The target is a putative DUF2513 protein from Rhodobacterales.

Target sequence: MAEMAMWGIDMRRDDELIRKYMFEMEDAPEWVVWFMPDEGDEEGEAKYYHLRLLADEGFLQETGPNGCNFRITNAGHDFIGMMRDEGLWKQMKIRASTVVPRYGLRLLFEVGNAIVRNRLAELGVPLD

Starting antibody Fv, numbered sequentially along each chain: VH: EVQLVESGGGLVQPGGSLRLSCAASGFTLDDQWMSWVRQAPGKGLEWVATISDGSSEKYYLDSVKGRFTISRDSSKNTLYLQMNSLRAEDTAVYYCAPDNFLKGEYWGQGTLVTVSS VL: DIQMTQSPSSLSASVGDRVTITCKASQNIYKDVAWYQQKPGKAPKTLIYLASKLQTGVPSRFSGSGSGTDFTLTISSLQPEDFATYFCLQAYGVPDTFGQGTKVEIK

The predicted pose of the binder on its target:
Amino acid sequence: MAEMAMWGIDMRRDDELIRKYMFEMEDAPEWVVWFMPDEGDEEGEAKYYHLRLLADEGFLQETGPNGCNFRITNAGHDFIGMMRDEGLWKQMKIRASTVVPRYGLRLLFEVGNAIVRNRLAELGVPLD
Amino acid sequence: EVQLVESGGGLVQPGGSLRLSCAASGFTLDDQWMSWVRQAPGKGLEWVATISDGSSEKYYLDSVKGRFTISRDSSKNTLYLQMNSLRAEDTAVYYCAPDNFLKGEYWGQGTLVTVSS
Amino acid sequence: DIQMTQSPSSLSASVGDRVTITCKASQNIYKDVAWYQQKPGKAPKTLIYLASKLQTGVPSRFSGSGSGTDFTLTISSLQPEDFATYFCLQAYGVPDTFGQGTKVEIK
């Protein structure tokens, strides 16, 4: 399906919305959630924009003959676990911003993994 | 050279408002997490508020939530703290700093806010 | 909130002394600790971040150690310019919290 022209409104990633939509997806009773914004619905277009960003990085998978069916991937569930820990989430974002001023979601997740791995090592957990 | 200059402090009555400014030079403020930290006379340091890079997330000390607003203007490379409904316990020197790793490498010199009737 | 208990609250020392200041966190905060120096009427200055990493421009006589709940700032040979108040900070949780401070005075 051709990419919708929703980008005609200059959208930027909002990490508060990233967390909100991932939490809504995890809390939903459905395993696969259908979502397509109505034409002119700015809030719905913002939601779709963020779901697509998450899908681009493999935290959601978009499926179906015309897209718009979203499910959380295994990596998405790991990312949600990090997002629900307010202290960890803050640490991930601060550390990523120190390296790259406009970091992507993939780098953010990898920083989170590095923090968790270091914490496991300090507890004596083998990481091989 | 990195420099942070706070301004906008002064004497105000309880219930009043002030807007603090923190002008940054030598780095792009919008690329950094930025914090306000305060210190009451003769007391220790207290974190007040933090704004993320890109200004999408803001965090506040519980006692200032709803009264203080952290913001920035990237065109002026300036951080702000709008303080409303001021109370005597808000009396302090207010510092701005990048929130880099655990706290920024450099702090401004501070600006004094005195809330007194 | 995560409480940071700093000790001692003050100490007197001579130039050349080894000085040790401790902070204890109310829960495991791994290595998410920084140490600050503040002189009267001045802004704080970062000495140590991530428990043990020396900030740029800080003399090597300063060192930090610890993980979990117990953290230490050490000054190996106290200099005249080191008489100041020292604070620890945790940024593991929200809100960030500081220890109460340790005043290092000339004997």

All structures and binding outcomes here are computed predictions, not measurements.

## Design 1

Problem: What does light-chain Tyr92→His + Gly93→Glu do in CDR-L3?

Solution: It is predicted to weaken binding greatly. Tyr92 rests against target Arg119, while Gly93 only grazes target Gly87. The variant cannot be placed reliably, and either the smaller ring or the added acid could be responsible.

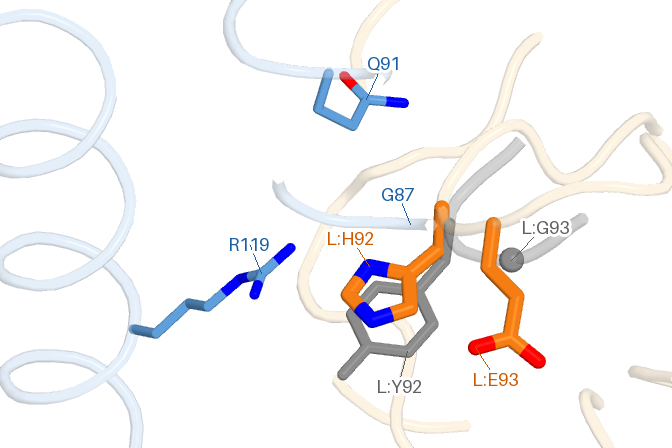
Light-chain Tyr92→His + Gly93→Glu, overlaid on the earlier pose near target Gly87, Gln91 and Arg119, with old side chains gray, new ones orange and target residues blue. Throughout, dashed lines are the polar contacts of just the one model drawn; the text goes by what most predictions agree on, which may be fewer bonds.

## Design 2

Problem: How does heavy-chain Asp99→Tyr + light-chain Lys31→Glu fare?

Solution: It is less likely to bind, by the model, and its position is uncertain. Asp99 lies at the edge of target Lys90 and Ile94, and Lys31 touches target Glu122. Both replacements plausibly spoil a charge match.

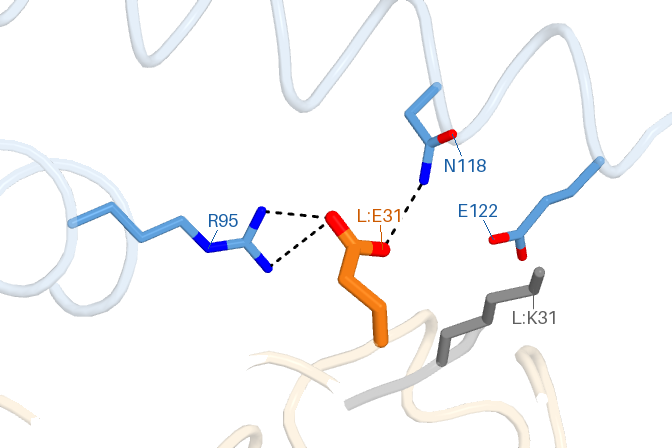
Light-chain Lys31→Glu with target Arg95, Asn118 and Glu122.

## Design 3

Problem: What follows from heavy-chain Asp31→Tyr + light-chain Tyr30→Glu?

Solution: Predicted binding weakens sharply. Asp31 meets target Pro101, and Tyr30 lies against target Arg119. No dependable complex emerges, so an acid facing arginine is evidently no guarantee of a fit.

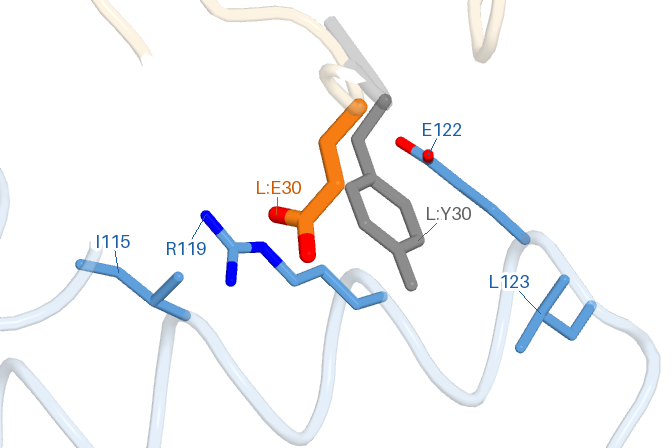
Light-chain Tyr30→Glu, overlaid on the earlier pose near target Ile115, Arg119, Glu122 and Leu123.

## Design 4

Problem: What is the effect of heavy-chain Trp33→Glu + Ser56→His?

Solution: By the model, binding becomes far less likely, with no settled placement. Trp33 covers target Lys90, Lys93 and Ile94, whereas Ser56 merely brushes target Asp14 and Glu16. Losing the broad aromatic surface is the likelier cause, though it is not tested alone.

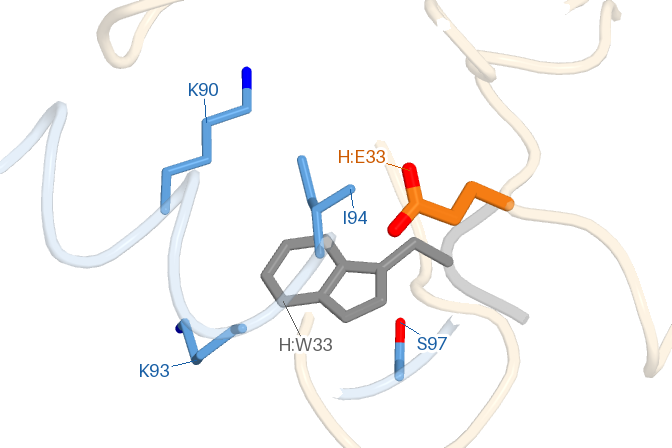
Heavy-chain Trp33→Glu with target Lys90, Lys93, Ile94 and Ser97.

## Design 5

Problem: How does heavy-chain Tyr59→Phe + light-chain Asp32→Met compare?

Solution: It is predicted to weaken binding severely, leaving the arrangement unresolved. Tyr59 skims target Arg19, Glu86 and Trp89. Asp32 touches target Gln91 and forms salt bridges with Arg95 and Arg119, which neutral methionine cannot do.

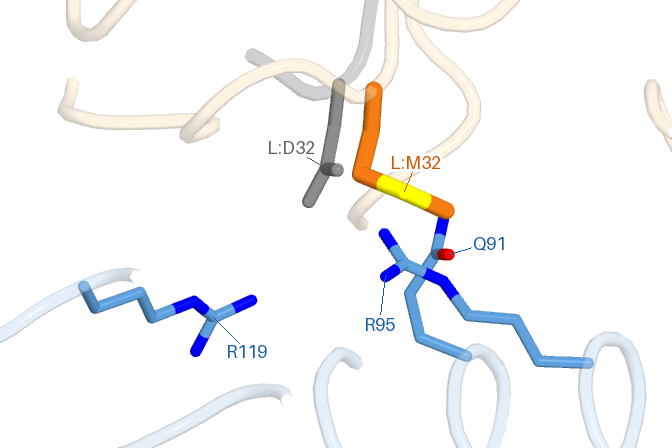
Light-chain Asp32→Met, overlaid on the earlier pose near target Gln91, Arg95 and Arg119.

## Design 6

Problem: What does light-chain Asp32→Gly do alone?

Solution: The variant is far less likely to bind, by the model, and cannot be positioned reliably. Like methionine, glycine offers the target arginines no charge, suggesting that the aspartate is an anchor.

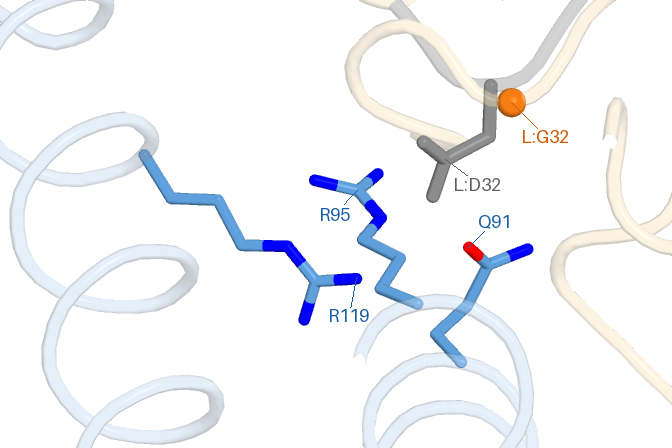
Light-chain Asp32→Gly, overlaid on the earlier pose near target Gln91, Arg95 and Arg119.

## Design 7

Problem: What comes of heavy-chain Asp99→Phe + light-chain Lys31→His?

Solution: A large weakening of binding is predicted, without a trustworthy structure. As in Design 2, a ring replaces the acid near target Lys90, and the lysine beside target Glu122 goes too. Their effects cannot be separated.

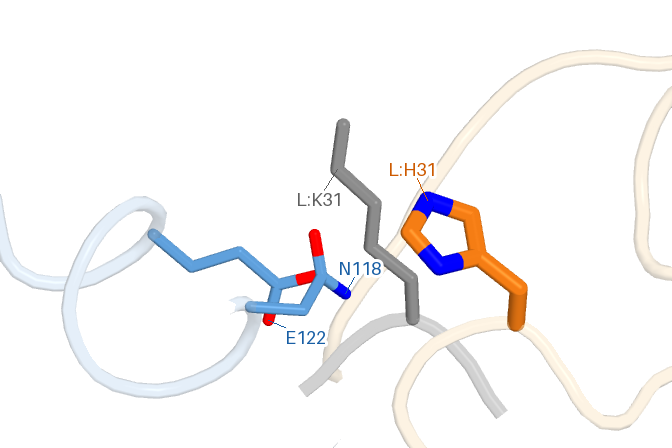
Light-chain Lys31→His with target Asn118 and Glu122.

## Design 8

Problem: How does light-chain Tyr30→Phe in CDR-L1 fare?

Solution: It is predicted to strengthen binding and replaces the starting design as the incumbent. Tyrosine contacts target Arg119, and phenylalanine reaches Glu122 and Leu123 as well. Without the hydroxyl, the ring probably settles better against leucine and the carbon stems of the charged residues.

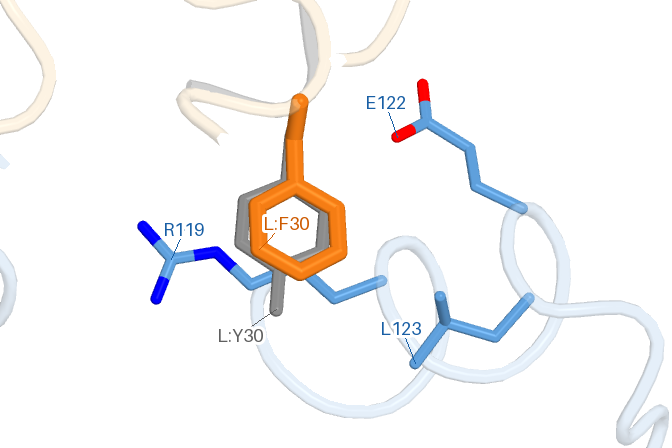
Light-chain Tyr30→Phe with target Arg119, Glu122 and Leu123.

## Design 9

Problem: What happens with light-chain Phe30→Asp?

Solution: Binding is much less likely, by the model, and no clear placement survives. Aspartate removes the ring lying across target Arg119, Glu122 and Leu123 and may repel Glu122. Consistent with Design 3, this patch seems to prefer nonpolar surface.

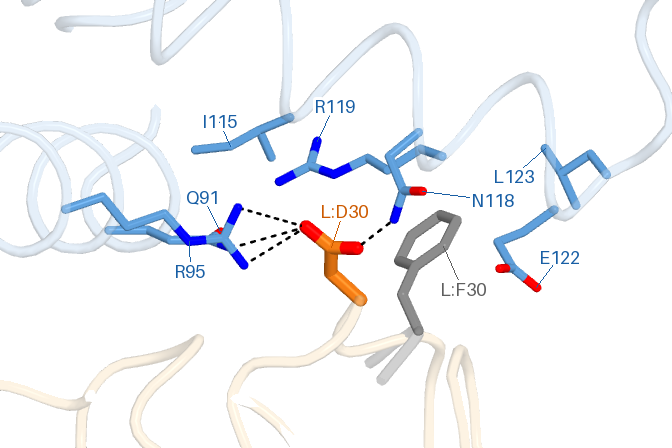
Light-chain Phe30→Asp with target Gln91, Arg95, Ile115, Asn118, Arg119, Glu122 and Leu123.

## Design 10

Problem: What does heavy-chain Trp33→Tyr + Phe101→Tyr change?

Solution: The pair is more likely to bind, by the model, and joins the incumbent. Tyr33 preserves the contacts with target Lys90, Lys93 and Ile94. In CDR-H3, Phe101 has no consistent partner, but Tyr101 hydrogen-bonds to target Gln91. Either replacement may account for the gain.

Elsewhere, heavy-chain Asp31 gains a salt bridge to target Arg102, and heavy-chain Asp53 approaches the like-charged target Asp15. Heavy-chain Glu57 and Tyr59 lose their links to target Lys93 and Arg19, respectively.

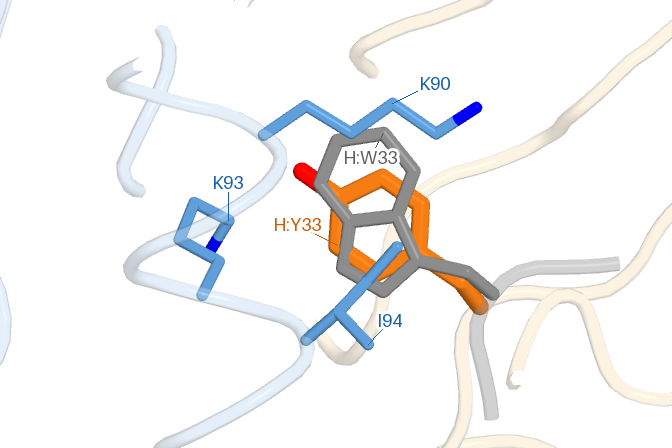
Heavy-chain Trp33→Tyr with target Lys90, Lys93 and Ile94.

## Design 11

Problem: How does heavy-chain Thr50→Ser + Ser56→Arg in CDR-H2 compare?

Solution: Predicted binding is essentially unchanged, so the incumbent stays. Either residue at position 50 only grazes target Lys90. Arg56 trades serine's hydrogen bond to target Asp14 for a salt bridge, perhaps an even exchange.

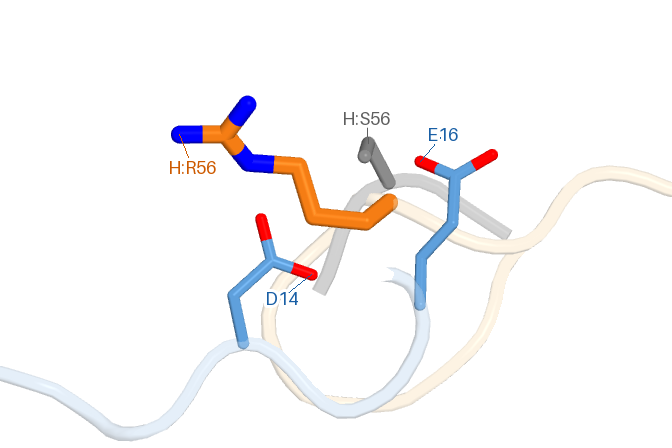
Heavy-chain Ser56→Arg with target Asp14 and Glu16.

## Design 12

Problem: What results from heavy-chain Ser55→Gly + Asp99→Glu?

Solution: This is predicted to strengthen binding, and both replacements are kept. Position 55 has no lasting target contact before or after. Asp99 by now forms a salt bridge with target Lys90, which Glu99 retains. Heavy-chain Glu57 regains its bridge to target Lys93, while light-chain Val94 loses touch with Lys90. Glutamate's reach or glycine's flexibility may help, but the contacts do not settle it.

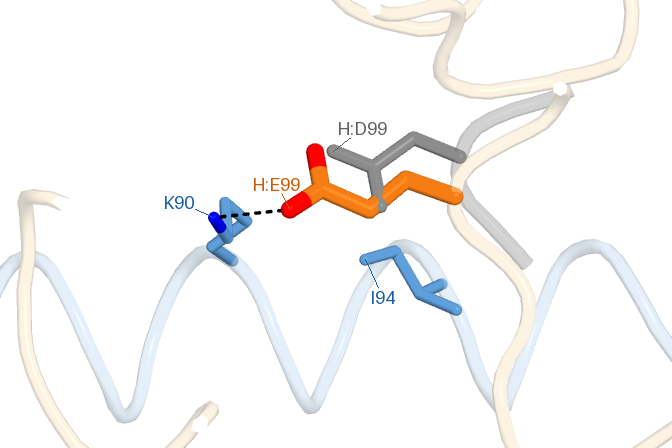
Heavy-chain Asp99→Glu with target Lys90 and Ile94.

## Design 13

Problem: What is the effect of heavy-chain Glu57→Leu + Leu102→Ile?

Solution: By the model, it is less likely to bind than the incumbent. Glu57 forms salt bridges with target Arg19 and Lys93 and a hydrogen bond with Trp89, despite lying against the acidic Asp15 and Glu16. Leucine keeps only the Glu16 contact. Position 102 touches target Arg95 either way, so the lost polar bonds look more important.

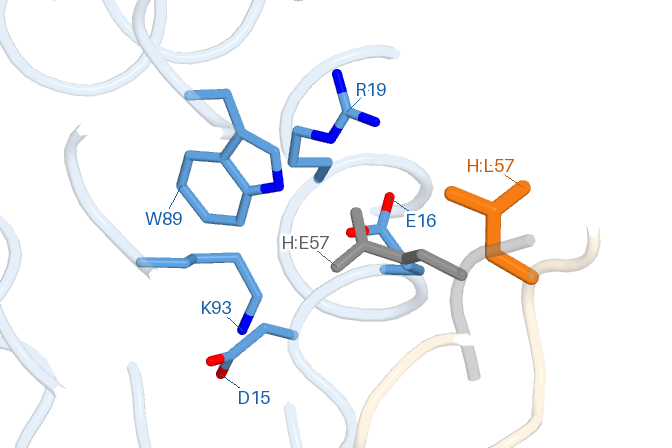
Heavy-chain Glu57→Leu with target Asp15, Glu16, Arg19, Trp89 and Lys93.

## Design 14

Problem: How does heavy-chain Leu29→Ile + Glu57→Leu fare?

Solution: It is predicted to weaken binding. Neither residue at position 29 engages the target steadily, and Leu57 again touches only target Glu16. Heavy-chain Asp31 also loses its bridge to target Arg102. The repeated outcome points toward the missing glutamate.

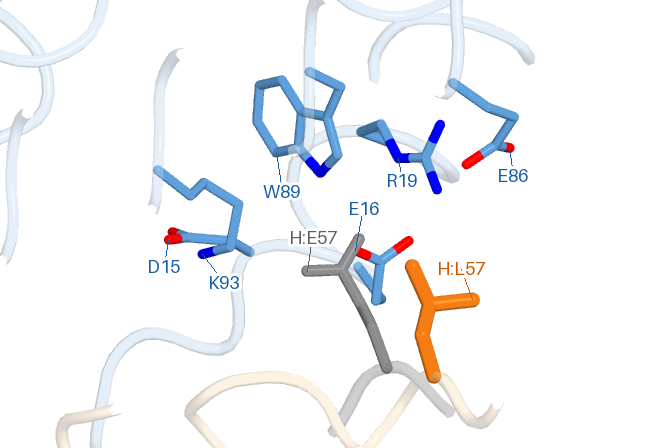
Heavy-chain Glu57→Leu with target Asp15, Glu16, Arg19, Glu86, Trp89 and Lys93.

## Design 15

Problem: What does heavy-chain Glu57→Trp + light-chain Lys31→His do?

Solution: It is less likely to bind, by the model. His31 keeps the contact with target Glu122 and adds a hydrogen bond. Trp57, like leucine, retains only target Glu16, suggesting that bulk cannot substitute for glutamate's polar bonds.

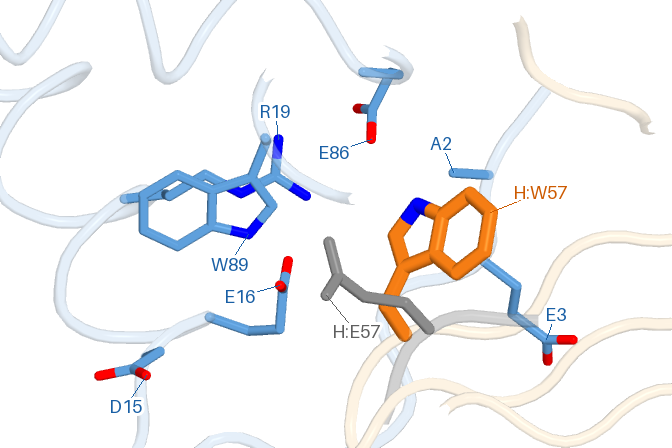
Heavy-chain Glu57→Trp with target Ala2, Glu3, Asp15, Glu16, Arg19, Glu86 and Trp89.

## What the target wants

Design 12 is the overall best, carrying heavy-chain Trp33→Tyr + Ser55→Gly + Asp99→Glu + Phe101→Tyr and light-chain Tyr30→Phe. By the model, it is far more likely to bind than the start, with moderate confidence in the interface.

Final sequence: VH: EVQLVESGGGLVQPGGSLRLSCAASGFTLDDQYMSWVRQAPGKGLEWVATISDGGSEKYYLDSVKGRFTISRDSSKNTLYLQMNSLRAEDTAVYYCAPENYLKGEYWGQGTLVTVSS VL: DIQMTQSPSSLSASVGDRVTITCKASQNIFKDVAWYQQKPGKAPKTLIYLASKLQTGVPSRFSGSGSGTDFTLTISSLQPEDFATYFCLQAYGVPDTFGQGTKVEIK

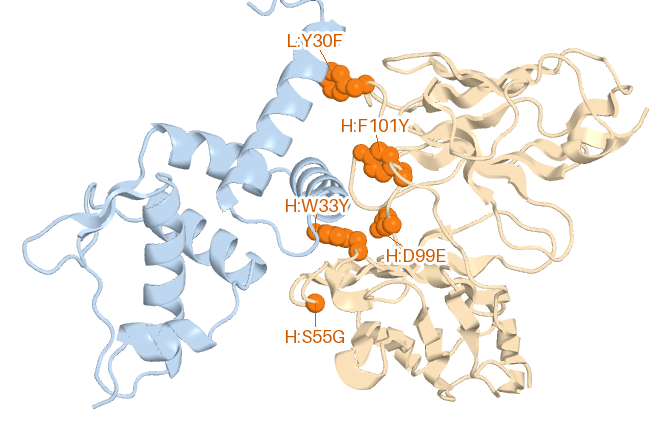
The final complex, with the target pale blue, the binder pale orange and side chains differing from the start as orange spheres.

The predictions favor acids facing the target's basic residues: light-chain Asp32 at Arg95 and Arg119, heavy-chain Glu57 at Arg19 and Lys93, and heavy-chain Glu99 at Lys90. Light-chain Asp96 also pairs with target Lys90 but is untested.

They also favor aromatic rings: light-chain Phe30 across target Arg119, Glu122 and Leu123, and heavy-chain Tyr33 across target Lys90, Lys93 and Ile94.

They disfavor removing the acid at light-chain 32 or putting one at light-chain 30. On evidence from paired replacements, they also disfavor an acid at heavy-chain 33, hydrophobic residues at heavy-chain 57 and rings at heavy-chain 99.